Minibinder variants against the kinase RsbW

The target was the serine/threonine-protein kinase RsbW from Pseudonocardiaceae, and the sequence used may cover only one domain of it.

Target sequence: MTVSPSEPAMAEQTFVPAPIEVRVSANAAHLSVVRAVAADLAMREDFDLDSIADLKLAVDEACSTLIGIASPGAALSCRFSPTAGRVVVDVSVLAEEPHEPKRDTFGWRVLSTLADEVTASTTPSDNGKHLVRIELSKASGTVVGA

The site was mostly helical and combined a cluster of charged side chains with a hydrophobic patch. The binder was a helical minibinder of 77 residues.

Starting binder sequence: SDLPARLREWGDYVLREAERGGGDEDLREAARPFLEELDNYKEVFATSDDEAEIRRAKERLRDGFDAANEALKRLAQ

Co-folded model of the target and the binder:
């Protein structure tokens, strides 16, 4: 029996659980907590060890970048969306100025190498501040040996 | 993918470019420290519970990358 790929659309809608959100002050001292959450969720999605390490490094880089530009007293918001063997991570801070990542930087190379997809955006927010967001996604490293 | 392997491939490329055409001192001076800091950062990130230590190691690696990248851009002119 030939299997048709007609099922993915319905599966996607049934797999939209609420994201897991971690909010900490925008301070590197808290990154160990964020990394621990990322590792736990990746393990639950059956990531292999290399993919868990890659996700942890990507999350660390994204959060470190945002901490460096965060407004005084701002929170770092990290939203994790595990879906069908993939983890999507959406991190954001409020910043005093817009931030557009430069593609030829160390940080961008880390993110683009470790994650399957990376996007960054800045949108105006209240009080003259800017919401700076980095979204990345990583697959589980696939079923190894399949 | 493995970030250390990918960054190592880039660092090895930079080192190879540094030796081509009689050598480029800026690339050579950046490439070796970058590769050394890459190994150090990987180890510190995997084993340390000290965020300040992790951040310092990343900053050194970033500085090495930036120096090598700027030198590579000048060579490509």
């Amino acid at each position: 029996m030939t299997v048709s790929p007609s099922e993915p659309a319905m599966a996607e809608q049934t797999f939209v659980p609420a994201p897991i959100e971690v909010r900490v002050s925008a301070n590197a001292a808290h990154l160990s907590v964020v990394r621990a959450v990322a590792a736990d969720l990746a393990m639950r999605e059956d990531f292999d060890l290399d993919s868990i390490a890659d996700l942890k490094l990507a999350v660390d880089e994204a959060c470190s970048t945002l901490i460096g530009i965060a407004s005084p007293g701002a929170a770092l918001s990290c939203r994790f969306s595990p879906t069908a063997g993939r983890v999507v991570v959406d991190v954001s801070v409020l910043a005093e100025e817009p931030h557009e990542p430069k593609r030829d930087t160390f940080g961008w190379r880390v993110l683009s190498t470790l994650a399957d997809e990376v996007t960054a955006s800045t949108t105006p927010s209240d009080n003259g501040k800017h919401l700076v967001r980095i979204e990345l996604s990583k697959a589980s490293g696939t079923v190894v040996g399949a | 993918s493995d970030l250390p392997a990918r960054l190592r491939e880039w660092g090895d490329y930079v080192l190879r470019e540094a030796e081509r055409g009689g050598g480029d001192e800026d690339l050579r001076e950046a490439a070796r420290p970058f590769l050394e800091e890459l190994d150090n950062y990987k180890e510190v990130f995997a084993t340390s519970d000290d965020e300040a230590e992790i951040r310092r190691a990343k900053e050194r690696l970033r500085d090495g990358f930036d120096a090598a990248n700027e030198a590579l851009k000048r060579l490509a002119q």

One part of the site comprised target R35, D54, K56, D60 and E61, together with L57, and was contacted by binder helices 2 and 3. The other ran from the target loop residues D104 and T105 into a helix carrying F106, G107, R109, V110, T113 and L114, and was contacted by binder helices 1 and 3.

Nothing here was measured; all structures and outcomes were predicted. Each mutant was made from the current lead, meaning the best design up to that point, and ranked against it.

Mutant 1. L3V vs. the current lead, at this point the starting design: about equivalent in predicted affinity. In binder helix 1, L3 had rested against target V110, T113 and L114, whereas the shorter valine kept no consistent contact with the target. The contacts did not explain why losing this packing cost so little. The lead kept L3.

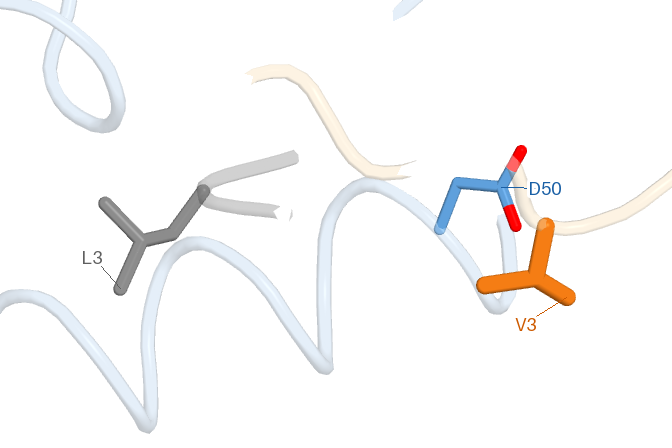
Binder mutation L3V and target D50, with the old binder superposed on the new pose, the old side chain in gray, the new one in orange and the target residue in blue. Dashes in these pictures mark polar contacts in a single prediction; the text follows the consensus of the predictions, so the two can differ.

Mutant 2. A note on W10R: it weakened predicted affinity for the target. W10, in binder helix 1, had lain against target R109, and with arginine in its place the binder could not be positioned reliably. An indole ring offers a good surface for a guanidinium group, so the mutation probably exchanged a favorable pairing for two neighboring positive charges. W10 stayed.

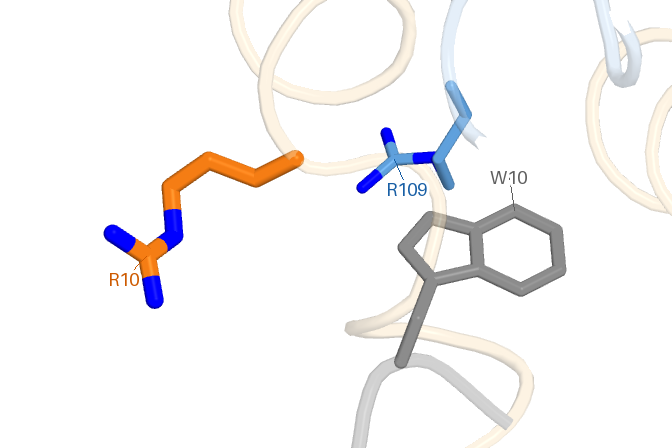
Binder mutation W10R and target R109, with the mutant superposed on the earlier design's pose.

Mutant 3. The predicted binding outcome for F45K, compared with the current lead, was a large gain. F45, in binder helix 2, had packed against target R35, K56, L57 and D60, a highly charged setting for a phenyl ring. K45 instead formed a salt bridge with target D54. Elsewhere, binder E51 switched its salt bridge from target R35 to K56, and binder R55 came to rest against target R35. Lysine probably suited this polar surface better, although the rearranged neighbors may also have contributed. F45K was carried forward.

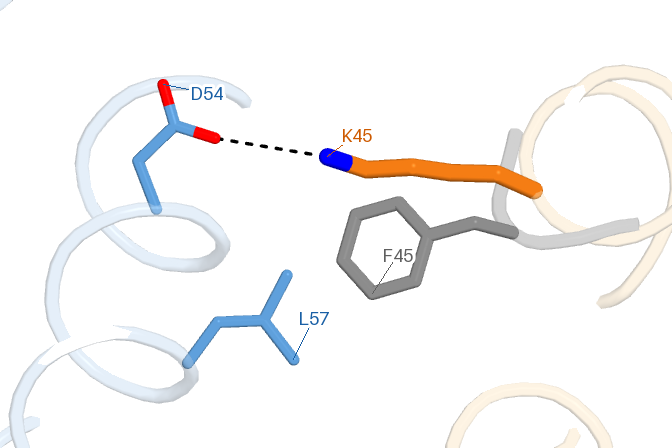
Binder mutation F45K and target D54 and L57, with the old binder superposed on the new pose.

Mutant 4. Consider W10A. Relative to the current lead, predicted affinity was sharply lowered. Alanine removed the whole ring system that had covered target R109, and no dependable model of the complex emerged. Since this mutation added no charge, the result suggested that the tryptophan's packing mattered in its own right. The mutation was dropped.

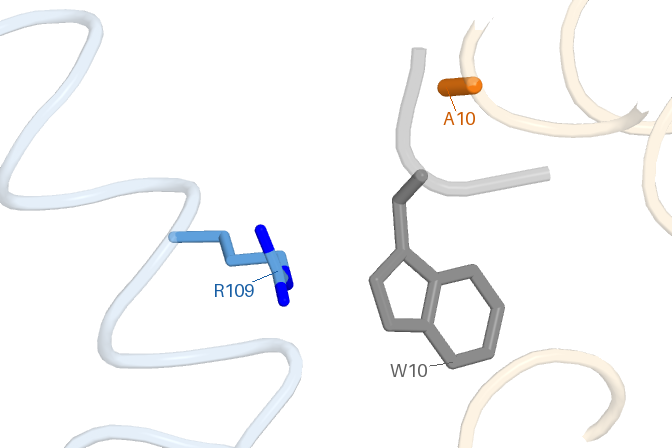
Binder mutation W10A and target R109, with the mutant overlaid on the earlier design's pose.

Mutant 5. When the binder underwent L61Y, its complex with the target was predicted to form less readily. L61, in binder helix 3, had packed against target F106. The tyrosine only grazed that ring, and the binder sat differently on the target. A larger, stiffer side chain with a polar tip may not have fitted the space that leucine occupied. L61 was retained.

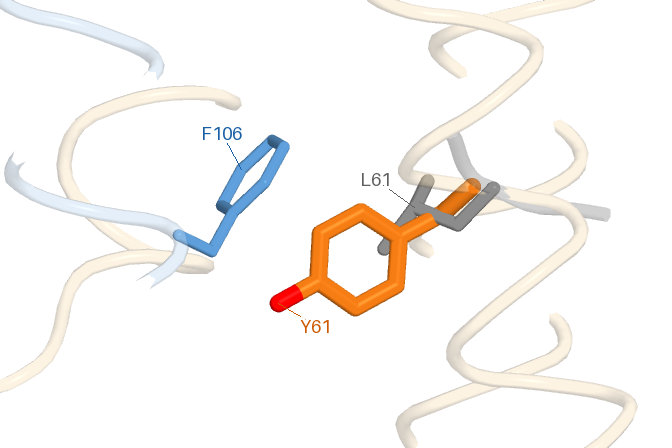
Binder mutation L61Y and target F106, with the old binder overlaid on the new pose.

Mutant 6. Against the current lead, the E51I mutant lost on predicted affinity. E51, in binder helix 3, had formed a salt bridge with target K56, while isoleucine leaned on target L57 instead. The new hydrophobic contact apparently did not repay the loss of a charge pair in this polar part of the site. The lead kept E51.

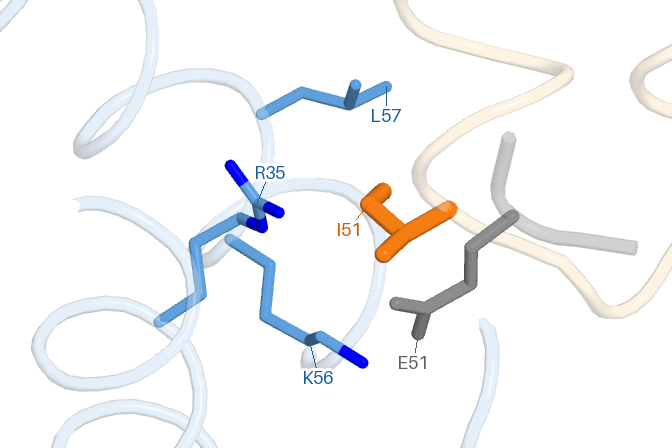
Binder mutation E51I with target R35, K56 and L57.

Mutant 7. R62Y vs. the current lead: predicted to be far weaker. R62, in binder helix 3, had done two jobs, pairing with target E61 and packing against target F106. The tyrosine mutant had no trustworthy placement, so its contacts could not be read. Tyrosine has neither the charge nor the flexibility of arginine, and probably could not serve both partners. It was not adopted.

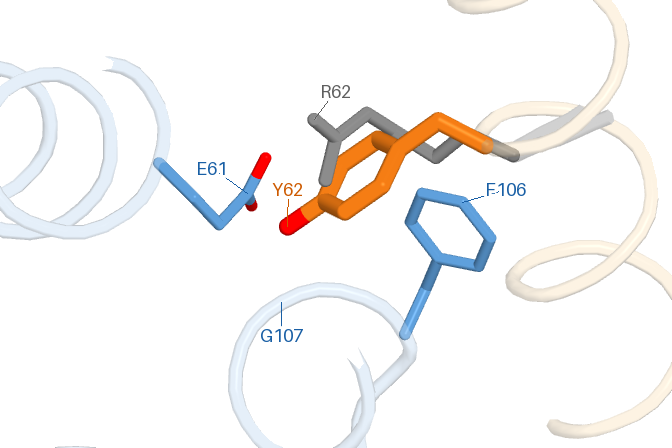
Binder mutation R62Y and target E61, F106 and G107, with the mutant superposed on the earlier design's pose.

Mutant 8. A note on W10V: it greatly weakened predicted affinity. With valine replacing the ring that had lain against target R109, the binding mode became uncertain. Hydrophobic character alone seemed insufficient at this position. Both small replacements fared very badly and the long arginine also lost, which pointed to a need for the broad, flat face of tryptophan. W10 again stayed.

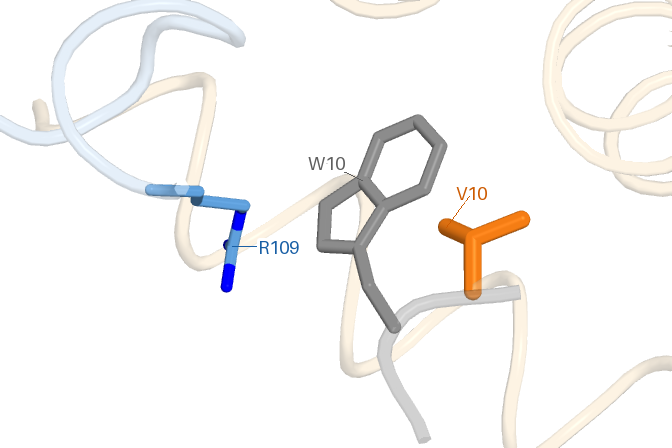
Binder mutation W10V and target R109, with the mutant placed on the earlier design's pose.

Mutant 9. The computed binding outcome for R62D, with the current lead as the reference, was a large loss. The arginine had bridged to target E61 and lain along target F106, and the aspartate mutant could not be placed with any certainty. A short acidic side chain would be expected to give up the packing and could also repel E61. The lead was unchanged.

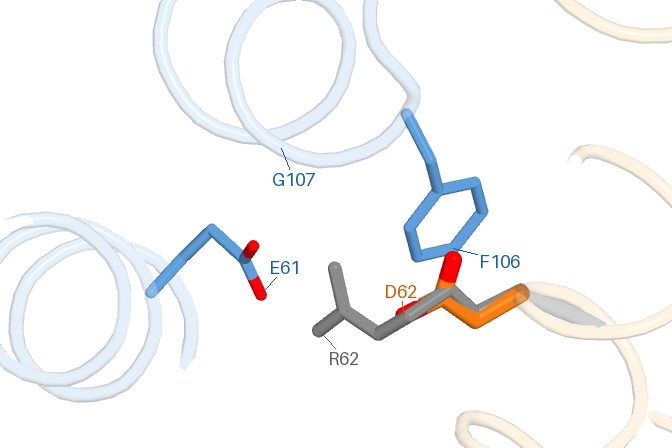
Binder mutation R62D and target E61, F106 and G107, with the mutant overlaid on the earlier design's pose.

Mutant 10. Consider R62Q. Modelled affinity was lowered relative to the current lead. Glutamine preserved the packing against target F106 but not the salt bridge to target E61. The bridges from binder K45 to target D54 and from binder E51 to target K56 also disappeared, as did a close approach between the positive charges of binder R55 and target R35. The retained packing may explain why glutamine cost less than tyrosine or aspartate, while the remaining deficit suggested that the positive charge mattered too. R62 was kept.

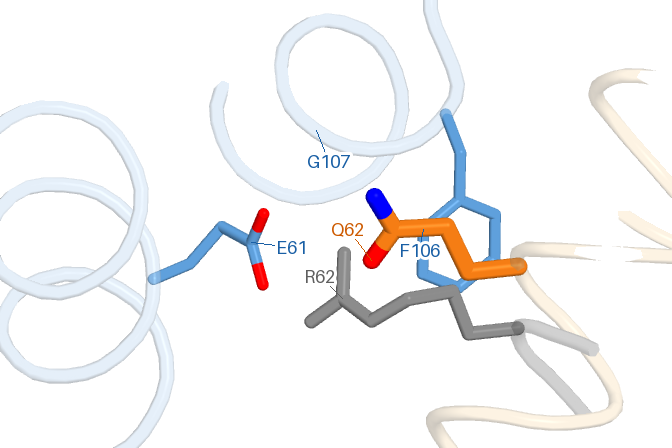
Binder mutation R62Q with target E61, F106 and G107.

Mutant 11. With R6D in the binder, the complex was predicted to form more readily. R6, in binder helix 1, had rested against target T113, whereas D6 formed a salt bridge with target R109. Reversing the charge plausibly helped by giving an acidic partner to a target arginine against which the binder already packed. R6D joined F45K in the current lead.

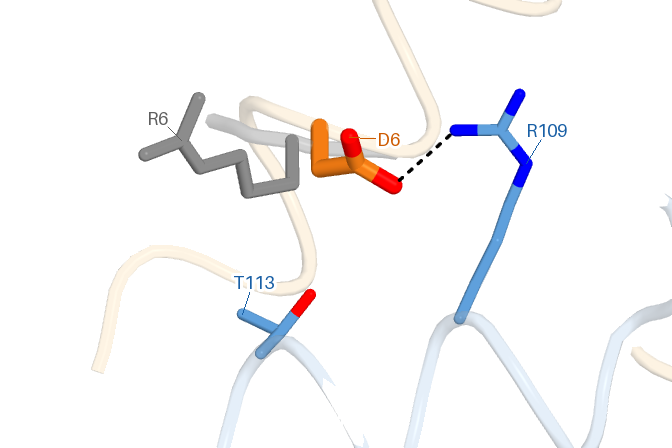
Binder mutation R6D with target R109 and T113.

Mutant 12. Against the current lead, the N69R mutant lost on computed affinity. N69, in binder helix 3, had hydrogen-bonded to the backbone of target D104. Arginine made a salt bridge with that residue instead, and the binder shifted. The backbone of binder P4 gained a hydrogen bond to target R109, and binder L7 settled against target R109 and V110. However, binder L3 left target V110 and T113, and binder D6 lost its bridge to R109. Accommodating the longer side chain seemed to cost more than the new contacts returned, and N69 stayed.

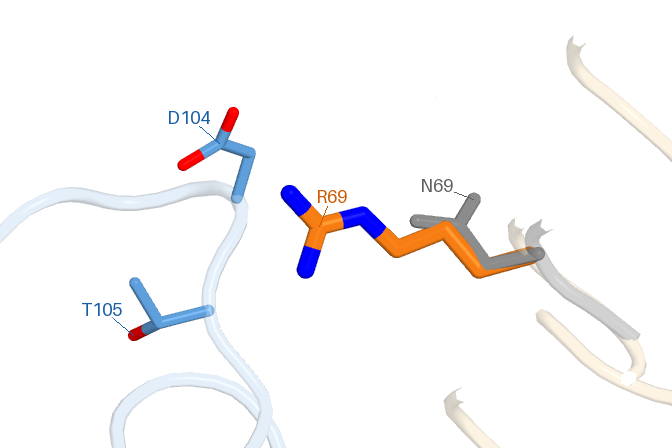
Binder mutation N69R and target D104 and T105, with the old binder superposed on the new pose.

Mutant 13. E51L vs. the current lead: weaker in predicted binding. Leucine gave up the salt bridge to target K56 and only brushed target R35 and L57. Binder D6 gained packing against target T113, while binder R55 lost its packing against target R35. As with isoleucine, a hydrophobic side chain appeared to be a poor substitute for the carboxylate. The mutation was not carried forward.

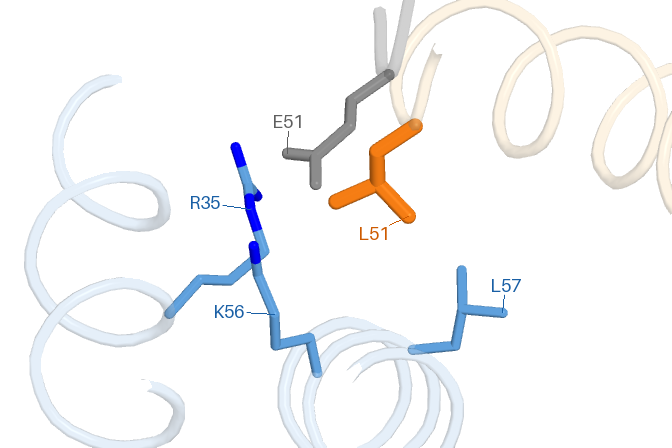
Binder mutation E51L with target R35, K56 and L57.

Mutant 14. A note on L61Y, this time made in the lead carrying R6D: it greatly weakened predicted affinity. Where leucine had sat against target F106, tyrosine left the complex without a reliable arrangement. The direction matched mutant 5 and again suggested a poor fit beside F106, though the contacts did not explain the larger penalty. L61 remained.

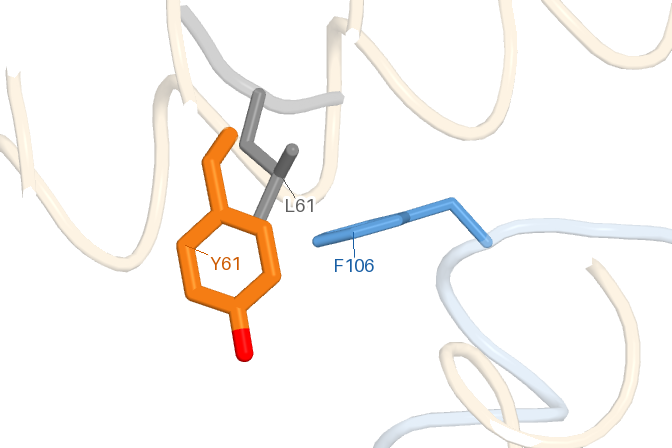
Binder mutation L61Y and target F106, with the mutant superposed on the earlier design's pose.

Mutant 15. The predicted binding outcome for D6L, set against the current lead, was a large loss. Leucine packed against target T113, as the original arginine had, but could not make the salt bridge to target R109. Both residues that offered only this packing ranked below aspartate, which supported the charge pair as the useful feature of binder position 6. D6 was retained.

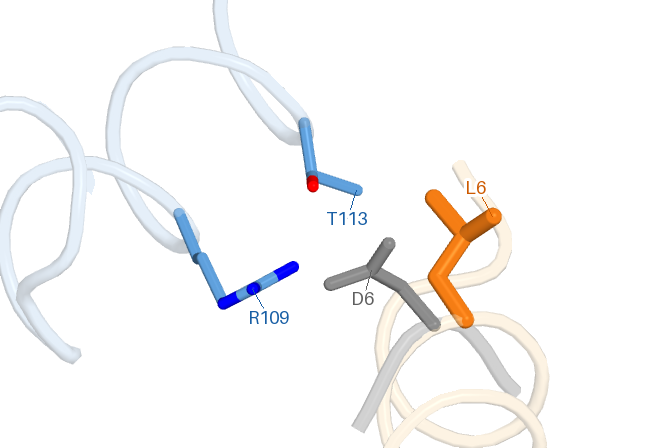
Binder mutation D6L with target R109 and T113.

Mutant 16. Consider K58Y. Relative to the current lead, predicted affinity was raised. K58, in binder helix 3, had packed against target L57 and F106 and formed a salt bridge with target E61. Tyrosine kept both packing partners and hydrogen-bonded to E61, while binder R55 lost its packing against target R35. The ring probably suited the two hydrophobic residues better than the lysine chain had, with the hydroxyl still giving E61 a polar partner. K58Y was carried forward.

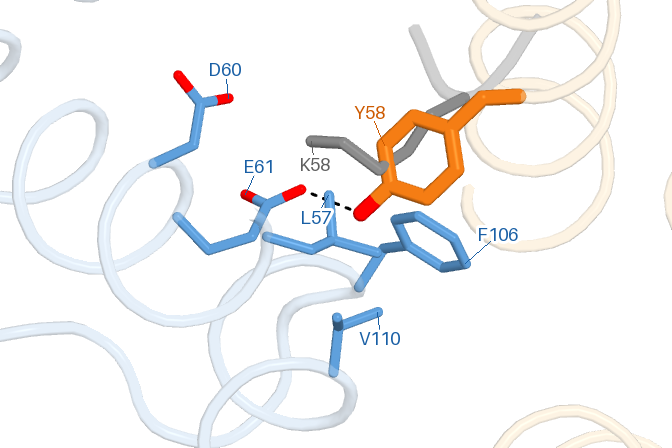
Binder mutation K58Y with target L57, D60, E61, F106 and V110.

The best design overall carried R6D, F45K and K58Y. It ranked far above the start in predicted binding, and its interface was modelled with confidence.

Final binder sequence: SDLPADLREWGDYVLREAERGGGDEDLREAARPFLEELDNYKEVKATSDDEAEIRRAYERLRDGFDAANEALKRLAQ

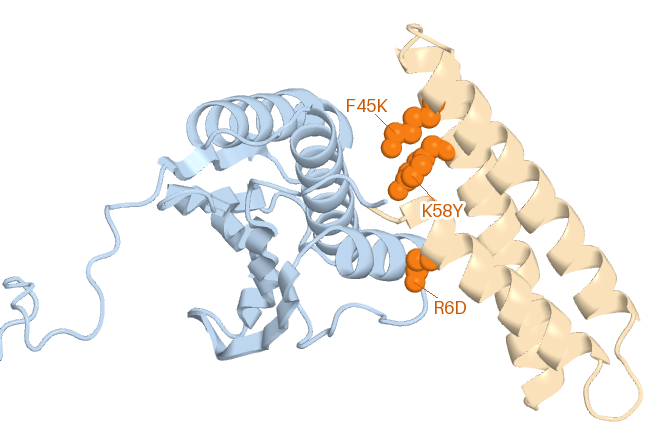
The whole final complex, with the target in pale blue, the binder in pale orange and the side chains that differ from the start as orange spheres.

Taken together, the predictions favored a binder built around target F106 and R109. Binder L7, Y58, L61, R62 and F65 surrounded F106 in the final model, while binder D6, W10 and F65 engaged R109. The preferred side chains were an acid at position 6, a broad aromatic at 10, a ring with a hydrogen-bonding tip at 58, leucine over tyrosine at 61, and at 62 an arginine able to both pack and pair with target E61. Asparagine was favored over arginine at 69, where it bonded to the backbone of target D104. Binder S1 and K73 added polar contacts with target D54 and D104, respectively, but like L7 and F65 they were never varied.

Toward the charged part of the site, the predictions favored lysine at binder position 45 and glutamate at 51. Neither appeared among the final model's contacts, so their earlier salt bridges remained a tentative explanation. Position 3 tolerated valine. The predictions argued against small or basic residues at 10, hydrophobic residues at 6, 45 and 51, tyrosine at 61, arginine at 69, and neutral or acidic replacements at 62.